# Fitting a minibinder to a Rieske domain

How does a small protein cover greasy side chains, pair with exposed backbone and accommodate nearby charges, all at once? That is the problem posed by our site, a patch of strands and loops on a Rieske domain-containing protein from Hyphomicrobiales.

Here is the target: MSEQVPVCRSDELKEGAVRVCTIGDVEIGIIRHNGGCHAYKNVCPHQGGPVCEGVRMPQVEDVIDENGLFVCQKFNENDMHIVCPWHGYEFHIESGEHVIDPKVRLKKYDVVEREGQIYVAI

And here is our 67-residue starting binder: GPPKDIIMYEFEHNGREAELNLKDQKLELKVRDDVVVLDREDMRRLAEEHRDDPRLSYVLMRLLAAQ

A model of the two together, with the target as the first chain:
Amino acid sequence: MSEQVPVCRSDELKEGAVRVCTIGDVEIGIIRHNGGCHAYKNVCPHQGGPVCEGVRMPQVEDVIDENGLFVCQKFNENDMHIVCPWHGYEFHIESGEHVIDPKVRLKKYDVVEREGQIYVAI
Amino acid sequence: GPPKDIIMYEFEHNGREAELNLKDQKLELKVRDDVVVLDREDMRRLAEEHRDDPRLSYVLMRLLAAQ
């Protein structure tokens, strides 16, 4: 039977922000994305780095003109990645799947948000 | 609803709390209430200034390389 553990107030977690907490022996990062919350174990499946302490980075697209010349960058704000600080492995924020190999993924936990409070189900 | 700033990273800049933010397709350095839009040279300088922070410097170099 899962237990819902309080983490923080809903308004304390701004868009894109991450809160890392320890529940028992497990570090868990909670991320606000497009108004929702996603929770992941703070352990990168590559070699164990603190993945949730990394940067959130948008998918970057180059804009190239008709002559093949670089114009500018474009960011897809709806395709945000968590970037592990150790070796730069990137994971989709919504699913925890590795951006290149979706069979590799972060350990995900359910999040419950009610009455202005965020809970993680363990 | 109102536009959202997307916080990419929170760090200390010159002794103050700072955020690297994404807003309206632009990268911004926010220090308290002051906001500066970063161009490529600004990103290079910030990465060099914070080379002791591998998270920030790595990501800035990744963003520079993607351009």

The binder meets the target mainly through its first strand and second helix, with help from its second strand. Every structure and binding effect here is computed, not measured.

## 1. R55L

We begin on the binder's second helix, where R55 rests against target E53 and P85. The predicted effect of R55L on binding, judged against the starting design, is an improvement. Leucine touches target G54, V55 and P85, and probably suits that largely nonpolar surface. We carry it forward.

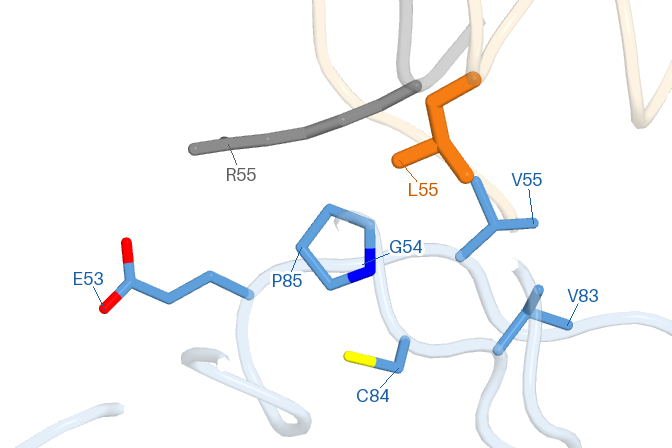
R55L, with the old side chain gray, the new one orange, and target residues including E53, G54, V55 and P85 blue. Only one of the repeated predictions is pictured each time, with dashes for its possible hydrogen bonds; the description keeps to bonds found in a majority of the models.

## 2. I7W

On the first strand, binder I7 forms a backbone hydrogen bond with target E15. Following I7W, the binder is predicted to bind far more weakly than the best design so far. No reliable bound arrangement emerges, so we can only suspect that tryptophan's double ring disturbs the backbone pairing.

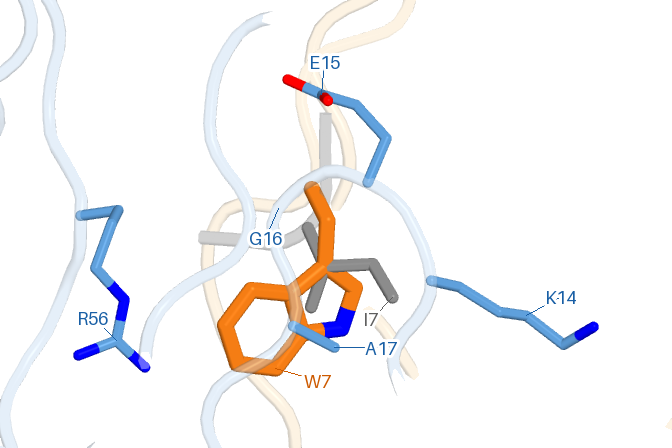
I7W beside target K14, E15, A17 and R56.

## 3. L22F and V59I

Binder L22, on the second strand, touches target P58, F75 and E77, while V59, on the second helix, touches target V55 and M57. In the prediction, the L22F and V59I mutant performs far worse than the best design so far. It finds no dependable placement. Both side chains grow, but this pair alone cannot tell us which is responsible.

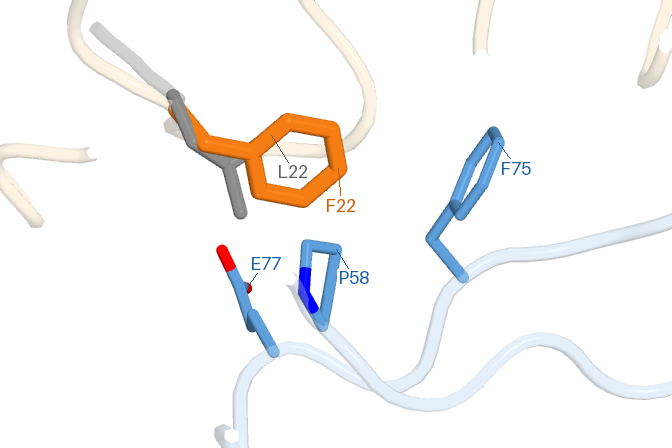
L22F near target P58, F75 and E77.

## 4. M8I

M8, on the binder's first strand, lies along target R56, M57 and P58. Swapping in M8I is expected to leave us with a weaker binder. The backbone hydrogen bond and packing with target R56 survive, but the other contacts go. Isoleucine, shorter and branched, probably lacks methionine's flexible reach.

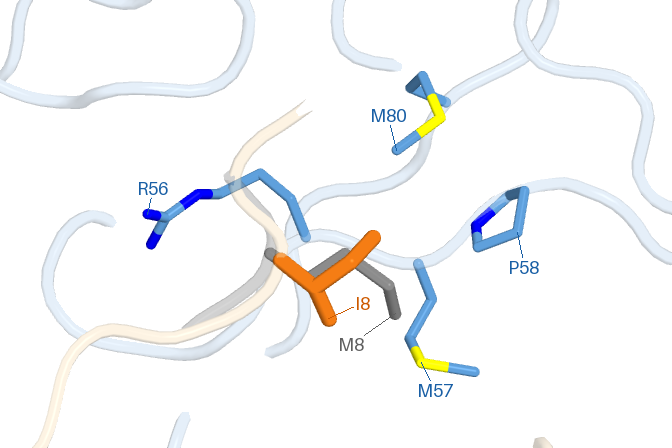
M8I with target R56, M57, P58 and M80.

## 5. D5A and L63F

Binder D5, in a loop, grazes target E15, and L63, on the second helix, meets target M57 and F75. According to the prediction, D5A with L63F makes the binder better at holding the target. Both positions keep their partners, although binder R62 loses its salt bridge to target E90. The ring may fill the hydrophobic space better, and alanine removes a negative charge near a glutamate. We cannot divide the credit, and both substitutions stay.

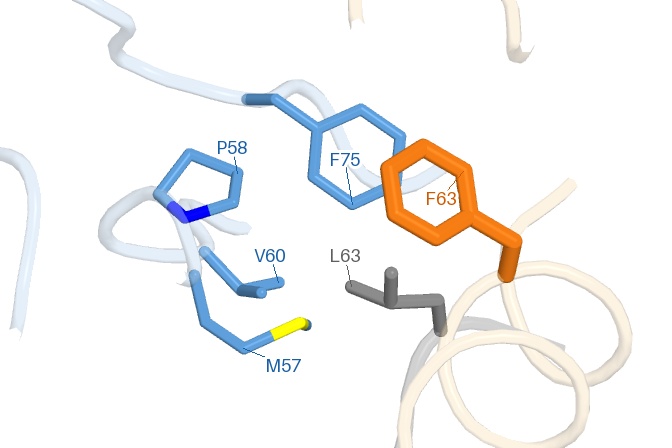
L63F among target M57, P58, V60 and F75.

## 6. I6V and E19D

I6, on the binder's first strand, contacts target E15, E77 and M80, while E19, on the second, just brushes target K14. The I6V and E19D mutant is predicted to lose a great deal of affinity. Valine hardly reaches target M80, and aspartate has no lasting contact. Each side chain is one carbon shorter, so lost reach is a plausible cause.

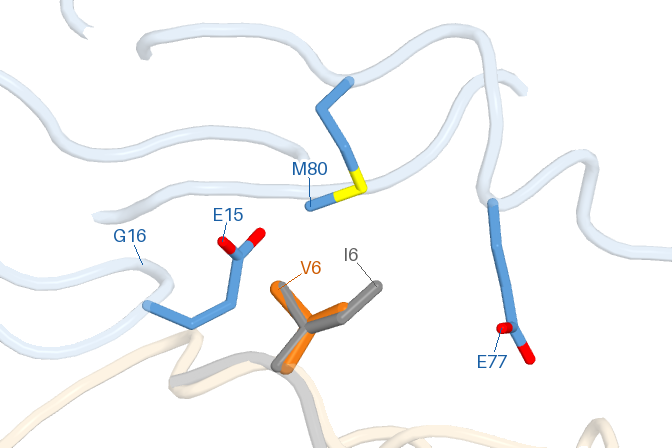
I6V near target E15, E77 and M80.

## 7. I7V and V59L

Binder I7 now sits against target K14, G16 and A17, and binder V59 against target V55 and M57. The computed effect of I7V with V59L is a reduction in binding. Position 7 loses target G16 but keeps its backbone bond, and position 59 loses target V55. Both remain hydrophobic, which suggests that shape matters at one or both.

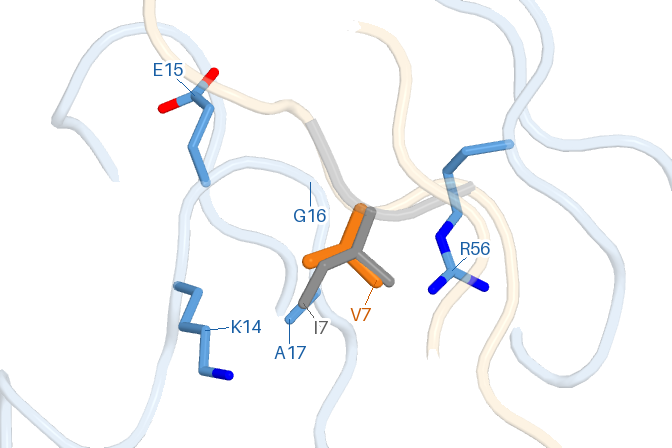
I7V alongside target K14, E15, G16 and A17.

## 8. L55A and F63H

On the binder's second helix, L55 covers target G54, V55 and P85, and F63 covers target M57 and F75. Following L55A and F63H, the modelled binding is far weaker, with no trustworthy docked structure. Shrinking one hydrophobic side chain while making the other more polar may strip the helix of its grip.

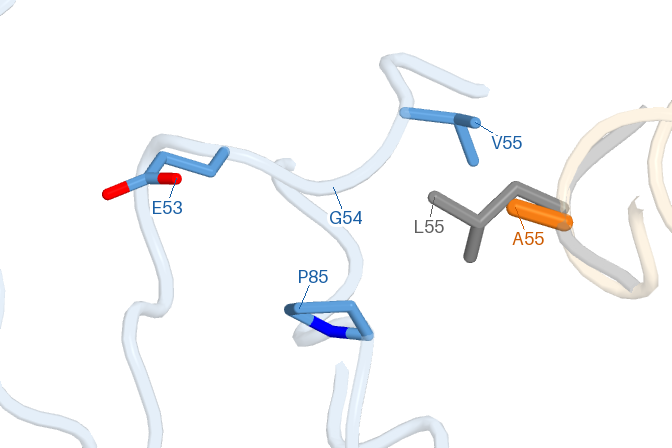
L55A, overlaid on the earlier design's pose, with target E53, G54, V55 and P85.

## 9. V59S and Q67F

Binder V59 leans on target V55 and M57, whereas Q67, at the binder's tail, has no regular partner. The V59S and Q67F mutant is predicted to perform far worse than the best design so far. The new phenylalanine reaches target F75, but serine only skims valine's former partners, and binder Y58 loses target M57 and E90. A small polar group probably serves this greasy patch poorly, though the substitutions are not separated.

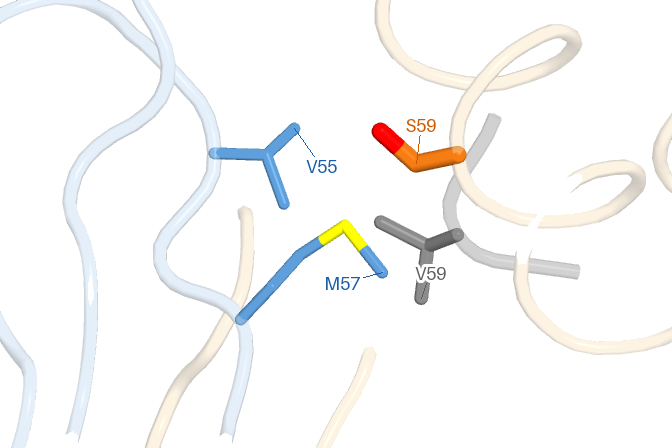
V59S facing target V55 and M57.

## 10. K23V and Y58F

K23, on the binder's second strand, makes no consistent contact. Y58, on its second helix, touches target M57 and hydrogen-bonds to target E90. Swapping in K23V and Y58F is expected to give a stronger binder. Binder V23 still has no steady partner, F58 meets target V55, M57 and V83, and binder R62 regains its salt bridge with target E90. Removing the hydroxyl may favor nonpolar packing and free that glutamate, though valine could also steady its strand. We keep both.

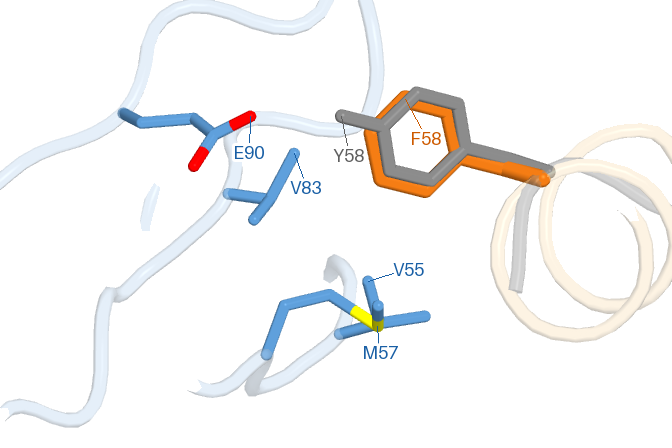
Y58F with target V55, M57, V83 and E90.

## 11. L55K and Q67I

Binder L55 lies over target G54, V55 and P85, and binder Q67 remains unengaged. According to the prediction, L55K with Q67I makes the binder far worse at holding the target. There is no convincing complex to inspect. Placing lysine's charge on that surface may be costly, but we cannot clear the isoleucine.

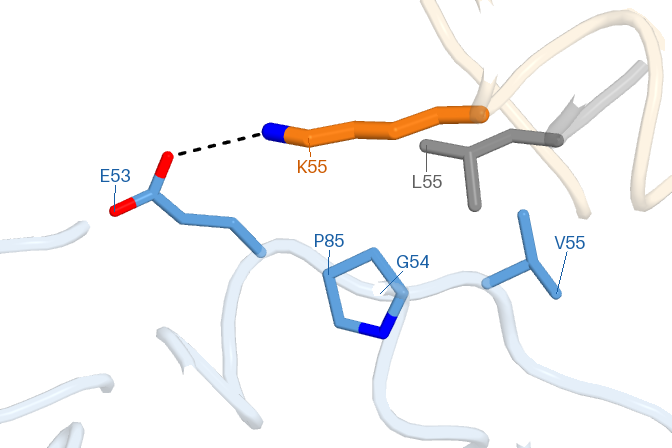
L55K near target E53, G54, V55 and P85.

## 12. K4N

K4, in the binder's opening loop, forms a salt bridge with target E15. The K4N mutant is predicted to keep roughly the affinity of the best design so far. Asparagine makes no persistent contact, so the bridge seems to add little, perhaps because water competes for both charges. We stay with lysine.

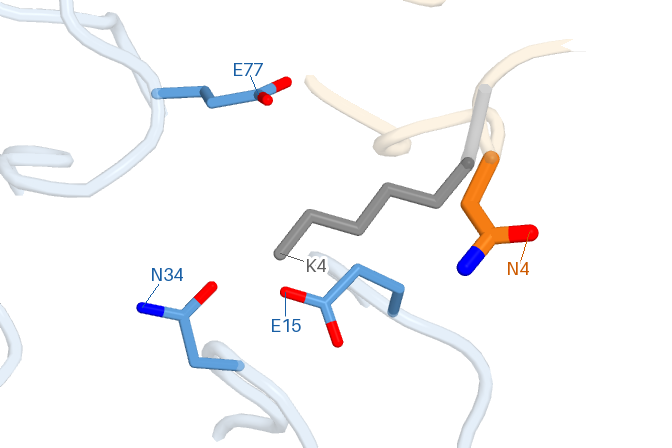
K4N with target E15, N34 and E77.

## 13. I7Y and F58E

Binder I7 pairs its backbone with target E15, and binder F58 presses on target V55, M57 and V83. The predicted effect of I7Y with F58E is a large reduction in binding. Tyrosine keeps the backbone bond and touches target K14, G16, A17 and R56, but glutamate holds on to nothing. Trading a ring for a charge near target E90 is the likelier culprit, although it is not tested alone.

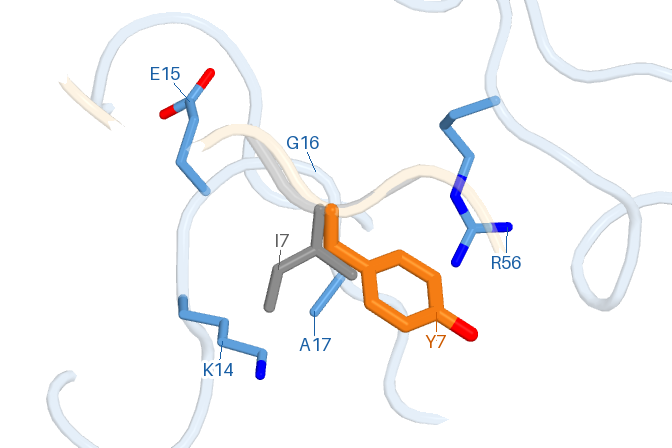
I7Y beside target K14, E15, G16, A17 and R56.

## 14. V59I

Now we change binder V59 by itself, where it meets target V55 and M57. Following V59I, the binder is predicted to bind about as strongly as before. Isoleucine keeps both partners, so there seems to be room for its extra carbon. That points toward L22F as the trouble in mutant 3, although the surrounding design has since changed. Valine stays.

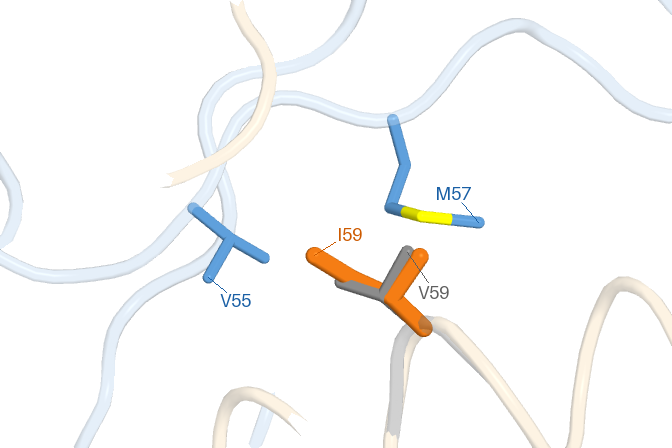
V59I against target V55 and M57.

## 15. L22Y and L55R

At this stage binder L22 touches only target P58, while binder L55 touches target G54, V55 and P85. In the computation, the L22Y and L55R mutant performs better than the best design so far. Tyrosine spans target P58, F75 and E77 and hydrogen-bonds to that glutamate, which phenylalanine could not do. Arginine keeps leucine's partners and adds a hydrogen bond to the backbone of target E53. Since leucine beats arginine in mutant 1, tyrosine may supply the gain, but arginine also sits differently now. Both go forward.

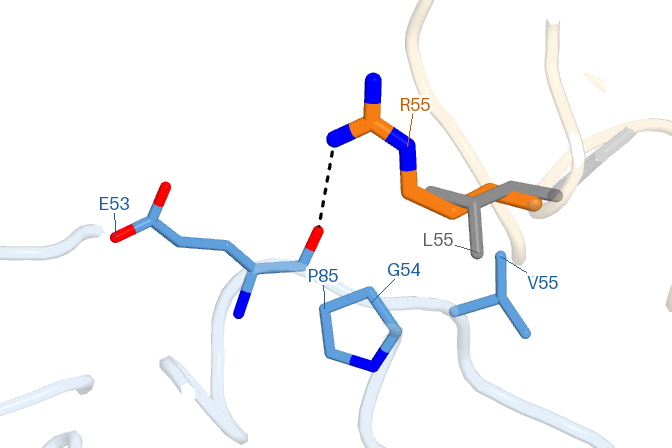
L55R among target E53, G54, V55 and P85.

## 16. F58Y and A66R

Binder F58 contacts target M57 and V83, and A66, in the binder's closing loop, contacts target Q73 and F75. Swapping in F58Y and A66R is predicted to leave a far weaker binder. Tyrosine gains target V55 and a hydrogen bond to target E90, yet arginine touches only target F75, and binder F63 loses target M57. The bulky arginine may shift the helix, though the hydroxyl could share the blame.

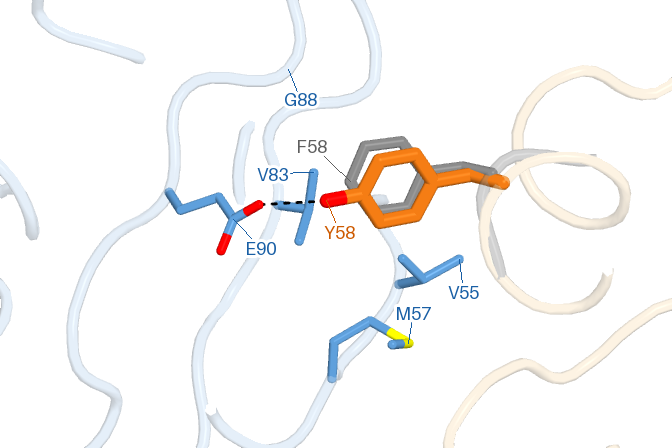
F58Y near target V55, M57, V83 and E90.

## 17. Y22W

Binder Y22 rests on target P58, F75 and E77, with a hydrogen bond to the glutamate. According to the prediction, Y22W makes the binder worse at holding the target. Tryptophan keeps the packing partners but loses that bond, and binder K4 parts from target E15. Tyrosine's hydroxyl probably offers something that a larger ring cannot replace.

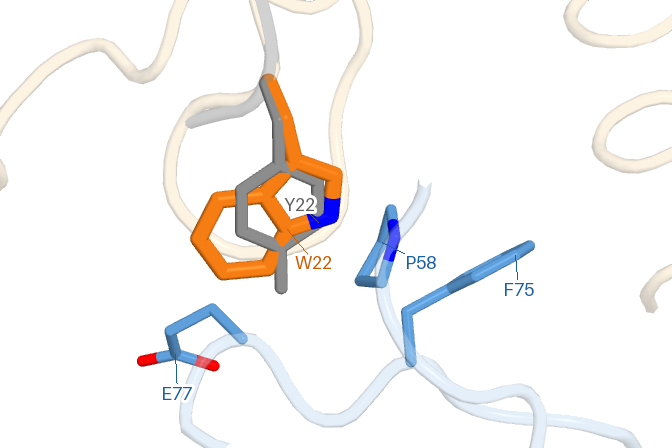
Y22W beside target P58, F75 and E77.

## What this target wants

The best design overall is mutant 15, predicted to bind far better than the start, with a confidently modelled interface. It carries D5A, L22Y, K23V, Y58F and L63F, with position 55 back to arginine.

Here is its sequence: GPPKAIIMYEFEHNGREAELNYVDQKLELKVRDDVVVLDREDMRRLAEEHRDDPRLSFVLMRFLAAQ

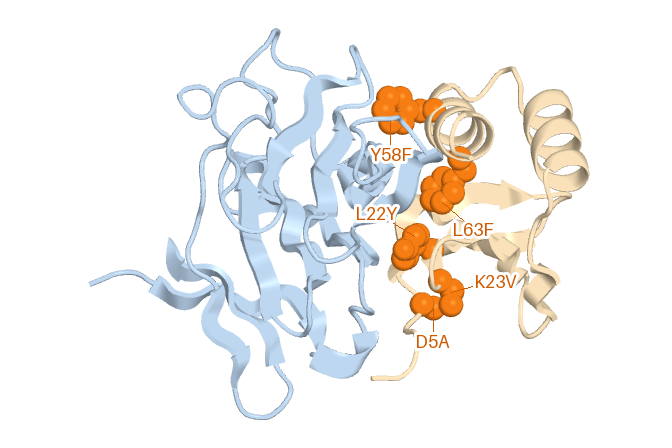
The whole final complex, with the target pale blue, the binder pale orange, and side chains that differ from the start as orange spheres.

So what do the predictions favor? On the binder's first strand, they favor backbone pairing with target E15 and R56, supported by side chains with enough reach: I6, I7 and M8. On the second strand, they favor Y22, which combines ring packing with a hydrogen bond to target E77.

On the second helix, they favor a hydrophobic face over target V55, M57, F75 and V83. That means phenylalanine at binder positions 58 and 63, and valine or isoleucine at 59. Position 55 takes leucine or arginine, depending on context, and alanine suits position 66. The salt bridge from binder K4 appears dispensable.

The predictions disfavor tryptophan at 7 or 22 and isoleucine at 8. With less certainty, because these substitutions come in pairs, they also argue against shortening 6 or 7, phenylalanine at 22, alanine or lysine at 55, leucine at 59, arginine at 66, and polar side chains at 58, 59 or 63.